User: The target is a YcfA family protein, or possibly one domain of it: MVTRDFSGYDVMKVLVNKGNFERTRVRGDHVRLEWVHPDGSDVETRHVTVPLHDRVRVGTLRQIAENAGAKEFDAFCRWVDRNR
The starting nanobody is: EVQLVESGGGVVQPGGSLRLSCAASGFTIRYSSMYWYRQAAGIERELIAAIFSDGDTDYVDSVKGRFTISRDNSENTMYLQMNSLRAEDTGLYYCARDRSYLPFNVYDEDDVDSWGQGTLVTVSS
Where do they meet?

Model: The site spans helices, loops and strands. In the binder's CDR3, Tyr101 lies against target Trp35, His37 and Pro38, while Phe104 nestles among target Ala70, Phe76 and Trp79. Binder Asp56, Arg97 and Asp111 form salt bridges with target Arg82, Asp39 and Lys71, respectively. Numbering runs sequentially along each chain, without an antibody scheme.

All structures and swap effects are inferred from computed predictions, not measured. Each step alters the parent, meaning the best binder so far, and is judged against it.

User: Do p.Tyr31Asp, p.Asp56Ile and p.Phe104Leu together improve predicted binding?

Model: No, predicted binding declines, so the parent stays. In it, binder Tyr31 rests on target Asn20 and Pro38, Asp56 pairs with target Arg82, and Phe104 meets the hydrophobic patch. The swaps remove aromatic rings and a charge partner, but the variant cannot be placed reliably, so its contacts are unknown.

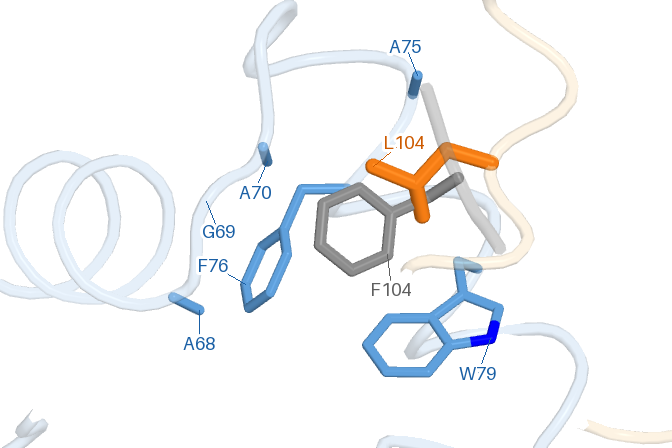
Close-up of p.Phe104Leu, old side chain gray and new orange, with target residues including Ala70, Phe76 and Trp79 in blue. Each close-up shows one of several predicted models, with close polar atoms joined by dashes; the discussion ignores those that don't recur across predictions.

User: Suppose I say p.Val106Pro would impair predicted recognition. True?

Model: Not true; recognition is predicted to improve, and this becomes the parent. Binder Val106 in CDR3 has no stable contact, whereas proline grazes target Glu72. Binder Arg99 also gains a backbone hydrogen bond to target His37. Proline restricts the backbone, so it may favor a loop shape that suits the site.

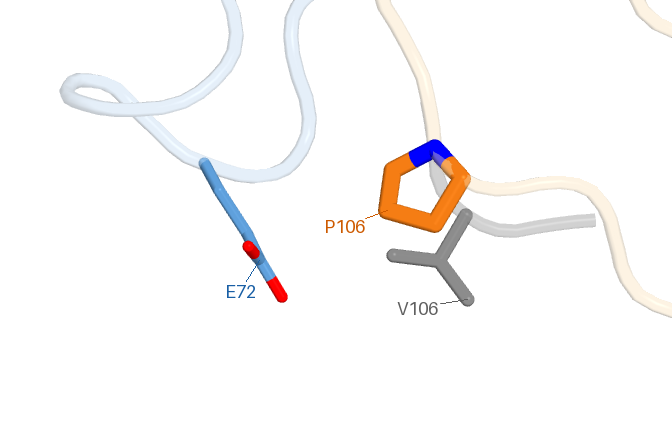
Close-up of p.Val106Pro with target Glu72.

User: True or false: p.Arg97Tyr with p.Tyr101Trp would cost some predicted binding.

Model: True, much of the predicted binding is lost, and both are dropped. In the parent, binder Arg97 and Tyr101 both engage target Asp39, through a salt bridge and a hydrogen bond. Removing the charge while enlarging the ring may spoil that arrangement, though there is no dependable model of the new complex.

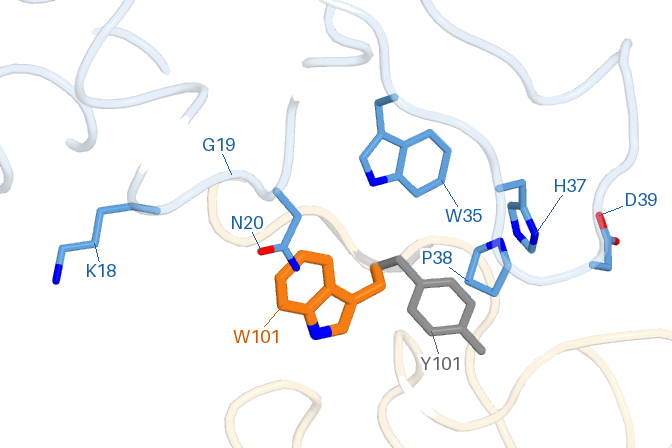
Close-up of p.Tyr101Trp with target residues including Trp35, His37, Pro38 and Asp39.

User: Is modelled binding diminished in the p.Asp108Arg variant?

Model: Yes, modelled binding is diminished, and the parent stands. Neither side chain at this CDR3 position holds a contact with the target, although binder Pro106 settles against target Glu72. The contacts don't explain why reversing the charge hurts.

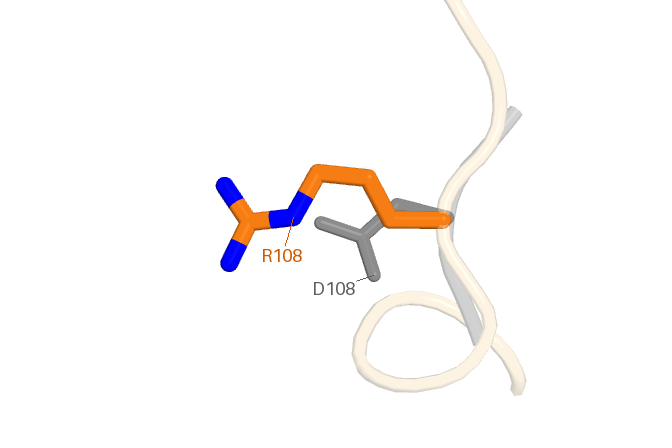
Close-up of p.Asp108Arg, with no target residue near enough to draw.

User: Do p.Arg99Lys and p.Ser100Asn strengthen the binder's predicted hold?

Model: No, predicted binding stays roughly where it was, so neither is kept. Binder Arg99's backbone hydrogen bond to target His37 gives way to a faint touch from lysine. Binder position 100 goes from brushing target Trp35 to brushing target Lys71. Added packing, of binder Leu102 on target Arg46 and binder Pro106 on target Glu72, may offset the lost bond.

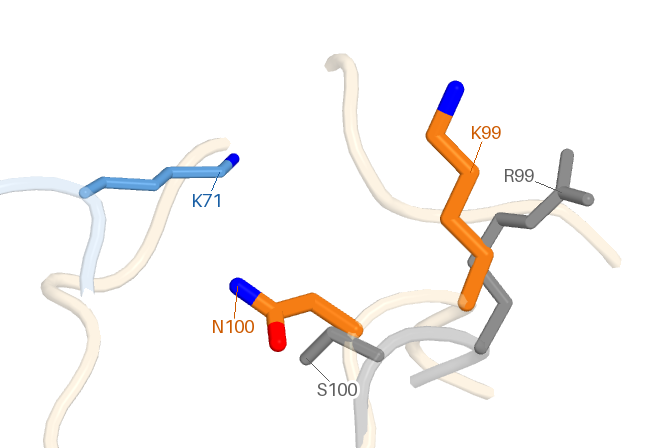
Close-up of p.Arg99Lys and p.Ser100Asn with target Lys71.

User: Compared with the parent, does p.Phe52Lys with p.Ser100Asn improve predicted binding?

Model: Yes, predicted binding improves, and both carry forward. Binder position 52 in CDR2 makes no lasting contact before or after. Binder position 100 again trades a light touch on target Trp35 for one on Lys71, and binder Pro106 leans on target Glu72. The previous step hints that lysine at 52 helps, but the two variants also differ at binder position 99, so credit is uncertain.

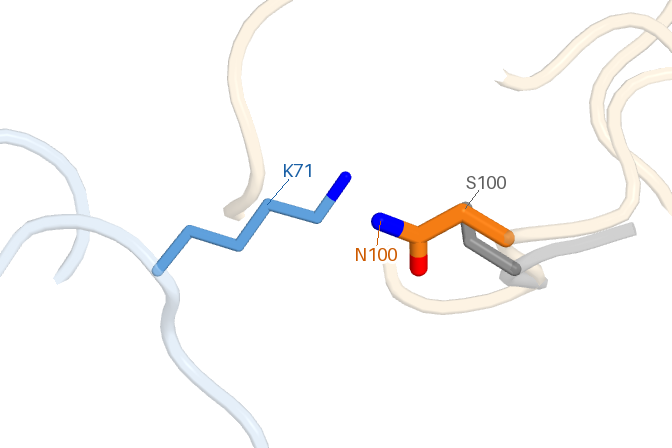
Close-up of p.Ser100Asn with target Lys71.

User: Is it true that p.Tyr107Pro would impair predicted recognition?

Model: Not true; predicted recognition improves, giving a new parent. Neither residue at this CDR3 position engages the target consistently, and binder Pro106 loses its packing against target Glu72. Contacts don't account for the gain; consecutive prolines may hold the loop in a useful shape.

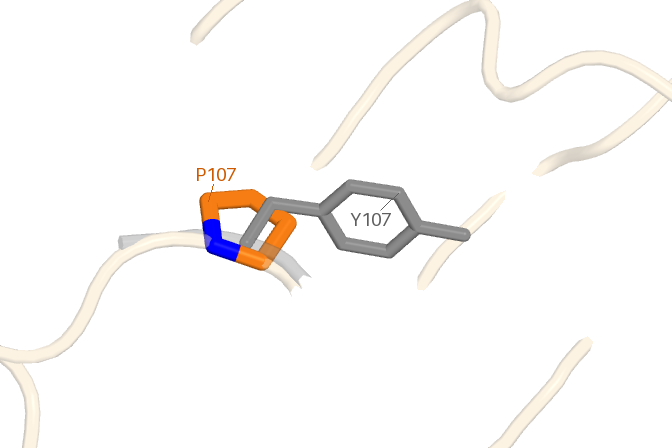
Close-up of p.Tyr107Pro, with no target residue within drawing range.

User: True or false: p.Tyr31Arg, p.Arg97Tyr and p.Phe104Met would cost some modelled binding.

Model: True, the modelled loss is large, and the set is discarded. In CDR1, binder position 31 leaves target Pro38 for Asn20, making a backbone hydrogen bond. Binder Tyr97 only skims target His37 through Asp39, without arginine's salt bridge. Binder Met104 stays in the hydrophobic patch and reaches target Ala75, but loses Ala68 and Gly69. The whole binder shifts, and its Asp56 parts from target Arg82. No single swap can be blamed.

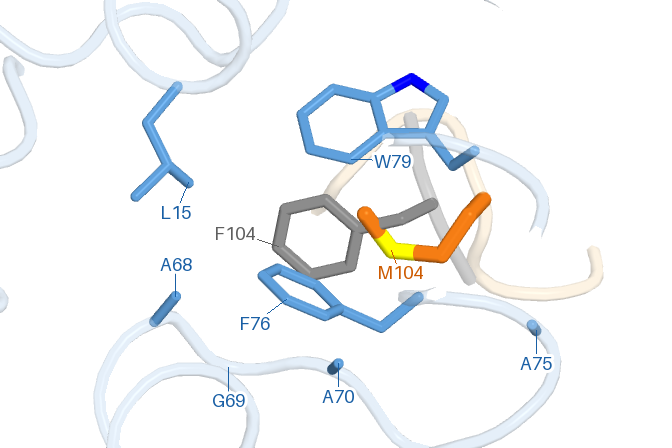
Close-up of p.Phe104Met with target residues including Ala70, Ala75, Phe76 and Trp79.

User: Is predicted binding diminished with p.Asn100Tyr and p.Leu102Asn?

Model: Yes, it is predicted to be diminished, so the parent remains. Binder Tyr100 lies against target Lys71, and both new residues hydrogen bond with target Arg46. However, binder Leu102's packing against target Trp35, Arg46 and Gly69 disappears, as does binder Arg99's bond to target His37. The new polar contacts may not repay the loss of leucine's nonpolar surface.

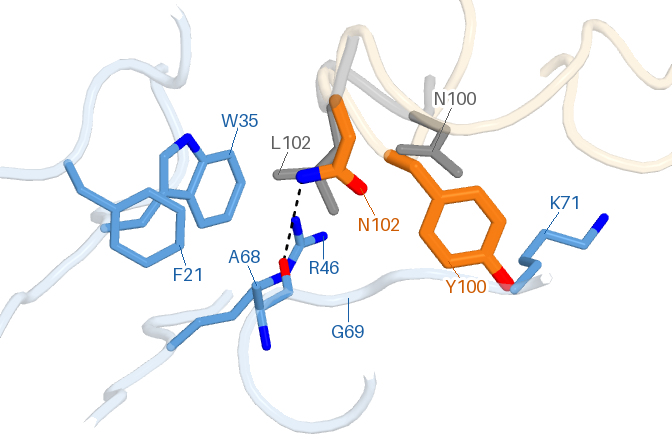
Close-up of p.Leu102Asn and p.Asn100Tyr with target residues including Trp35, Arg46, Gly69 and Lys71.

User: Do p.Asp54Asn and p.Tyr101Arg strengthen the expected hold on the target?

Model: No, binding is expected to get far weaker, and the pair is set aside. In CDR2, binder Asp54 rests against target Lys18 and hydrogen bonds to Trp79; asparagine bonds to that lysine's backbone instead. Binder Tyr101 contacts target Trp35, His37, Pro38 and Asp39, while arginine finds no stable partner here. The bridge from binder Asp56 to target Arg82 also goes. Either swap could be responsible.

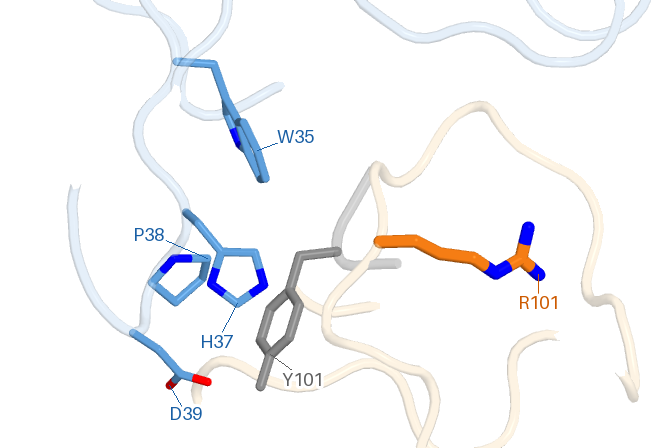
Close-up of p.Tyr101Arg with target Trp35, His37, Pro38 and Asp39.

User: Does the version with p.Arg99Gln, p.Asn100Asp and p.Asn105His improve on the parent's predicted binding?

Model: No, predicted binding declines steeply, and none is kept. In the parent, binder Arg99 bonds to target His37, binder Asn100 grazes target Lys71, and binder Asn105 hydrogen bonds to the target backbone at Gly69 and Lys71. Histidine may not reproduce that small amide's geometry, but the variant's placement is too uncertain to tell.

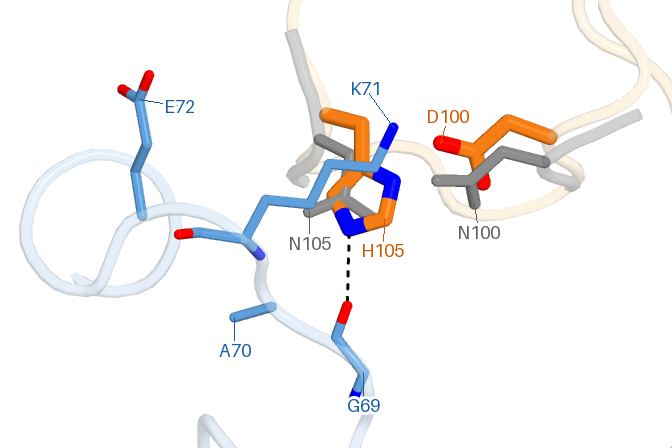
Close-up of p.Asn105His and p.Asn100Asp with target Gly69, Ala70, Lys71 and Glu72.

User: Suppose I say p.Asp54Ile would impair predicted recognition. True?

Model: True, predicted recognition is severely impaired, so aspartate stays. Isoleucine still lies against target Lys18, but its side chain cannot accept a hydrogen bond from the ring NH of target Trp79. Since this swap comes alone, it suggests that the bond, or the negative charge near the lysine, matters beyond simple packing.

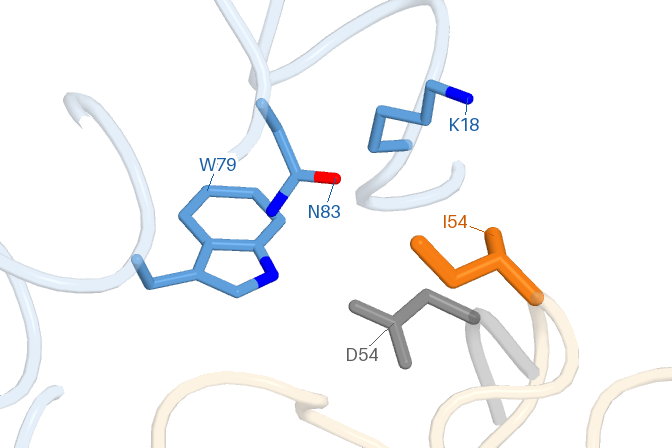
Close-up of p.Asp54Ile with target Lys18, Trp79 and Asn83.

User: True or false: p.Phe104Asn would cost some computed binding.

Model: True, computed binding falls sharply, and phenylalanine stays. Its ring spans target Ala68, Gly69, Ala70, Phe76 and Trp79, whereas asparagine reaches only the aromatic residues. Binder Leu102 leaves target Trp35 for this patch, and binder Tyr31 and Arg99 lose their contacts. A small polar amide seems poorly suited to so broad a nonpolar surface.

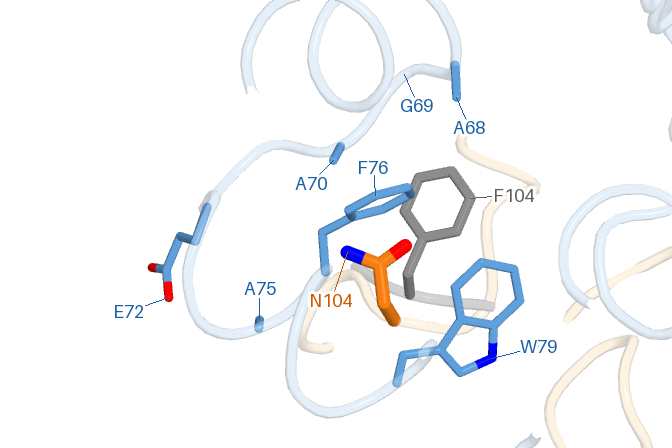
Close-up of p.Phe104Asn with target residues including Ala68, Gly69, Ala70, Phe76 and Trp79.

User: Is predicted binding diminished with p.Tyr31Phe, p.Asn100Ser and p.Pro106Val?

Model: Yes, predicted binding is diminished, and the set is dropped. Binder Phe31 keeps target Pro38 and adds Asn20. The other swaps restore starting residues: serine brushes target Trp35 rather than Lys71, and valine grazes target Glu72 where proline rests on Ala75. Losing proline's rigidity would fit its earlier benefit, though it is not isolated here.

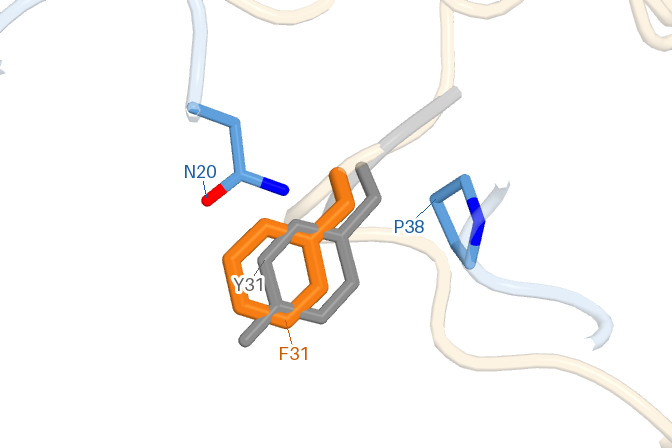
Close-up of p.Tyr31Phe with target Asn20 and Pro38.

User: Does p.Phe104Leu alone strengthen the predicted hold?

Model: No, predicted binding gets much weaker, and the parent is unchanged. Leucine keeps phenylalanine's contacts with target Ala70, Phe76 and Trp79 and adds Ala75, but loses Ala68 and Gly69. As with asparagine at this position, binder Leu102 moves over from target Trp35, and binder Tyr31 and Arg99 disengage. Hydrophobicity alone appears insufficient; the ring's size and flatness probably matter.

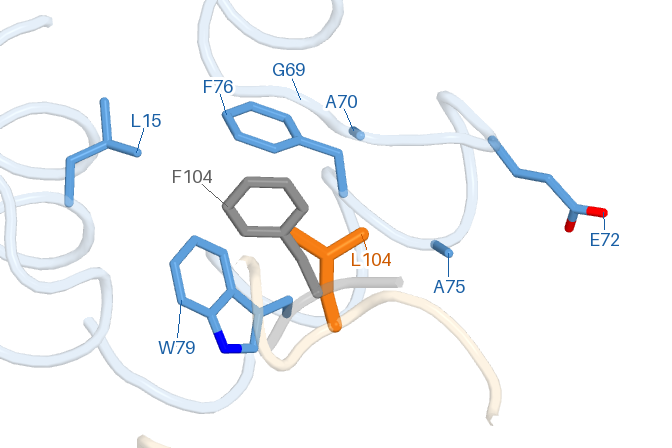
Close-up of p.Phe104Leu with target residues including Ala70, Ala75, Phe76 and Trp79.

User: Compared with the parent, do p.Ser33Asn, p.Tyr101Arg and p.Asp108Arg improve predicted binding?

Model: Yes, predicted binding improves greatly, and all three carry forward. Binder Arg101 keeps tyrosine's packing against target Trp35, His37 and Pro38 and forms a salt bridge with Asp39, which binder Arg97 relinquishes. Binder position 33 has no stable contact either way, and position 108 gives up the bridge its aspartate makes with target Lys71 in this parent. Binder Asn100 now hydrogen bonds to that lysine, binder Leu102 and Pro106 reach target Phe21 and Glu72, respectively, and binder Arg99 loses its backbone bond.

The new salt bridge may contribute, but both arginine swaps appear in earlier losing steps, so the benefit seems to depend on the surrounding sequence.

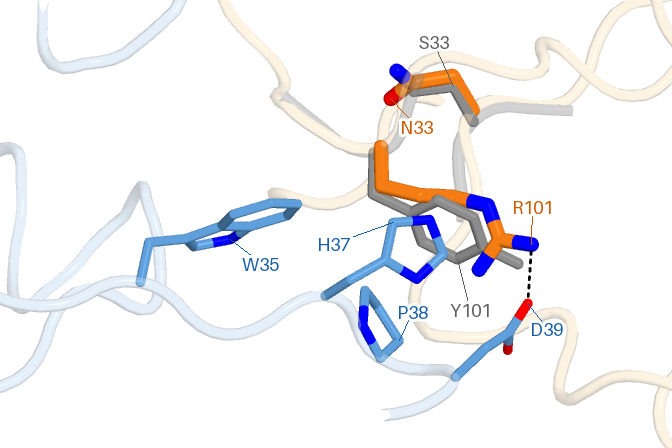
Close-up of p.Tyr101Arg and p.Ser33Asn with target Trp35, His37, Pro38 and Asp39.

User: Is it true that p.Arg101Asn, p.Leu102Tyr and p.Asn105Glu would impair predicted recognition?

Model: True, predicted recognition is badly impaired, and the parent stays. The swaps replace the arginine paired with target Asp39, the leucine against target Phe21, Trp35 and Gly69, and the asparagine bonded to the target backbone. Altered charge and bulk could both hurt, but no trustworthy arrangement emerges to separate them.

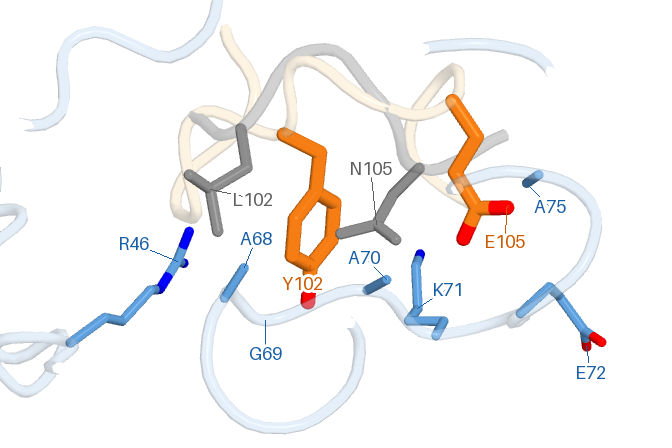
Close-up of p.Leu102Tyr and p.Asn105Glu with target residues including Arg46, Gly69, Lys71 and Glu72.

User: Which design is best overall?

Model: The one carrying p.Ser33Asn, p.Phe52Lys, p.Ser100Asn, p.Tyr101Arg, p.Val106Pro, p.Tyr107Pro and p.Asp108Arg. Its interface is confidently modelled, and its predicted binding is far better than at the start.
Its sequence is: EVQLVESGGGVVQPGGSLRLSCAASGFTIRYSNMYWYRQAAGIERELIAAIKSDGDTDYVDSVKGRFTISRDNSENTMYLQMNSLRAEDTGLYYCARDRNRLPFNPPREDDVDSWGQGTLVTVSS

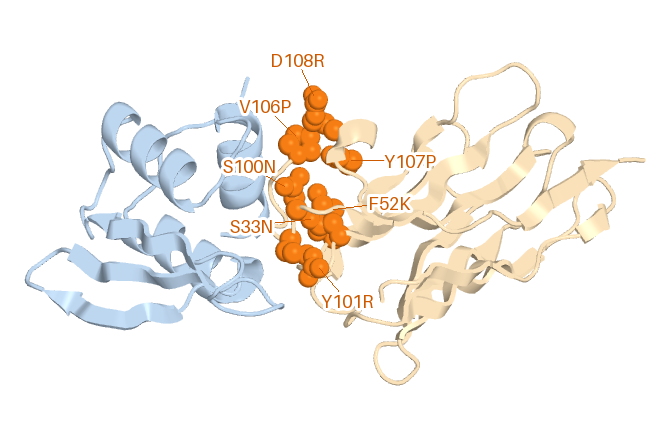
The whole final complex, target pale blue and binder pale orange, with side chains that differ from the start as orange spheres.

User: What does this target want from a binder?

Model: The predictions most clearly favor phenylalanine at binder position 104, covering the patch around target Phe76 and Trp79, and aspartate at binder position 54, bonded to that tryptophan. They also favor binder prolines at 106 and 107, probably for loop shape.

Less directly, combined swaps support a positive side chain facing target Asp39, supplied in the best design by binder Arg101, along with nonpolar Leu102 and the backbone-bonding amide of Asn105. Binder Asp56 and Asp111 complement target Arg82 and Lys71, though neither is tested alone.

The predictions argue against smaller or polar replacements for binder Phe104, a nonpolar residue at 54, and leaving target Asp39 without a charged partner.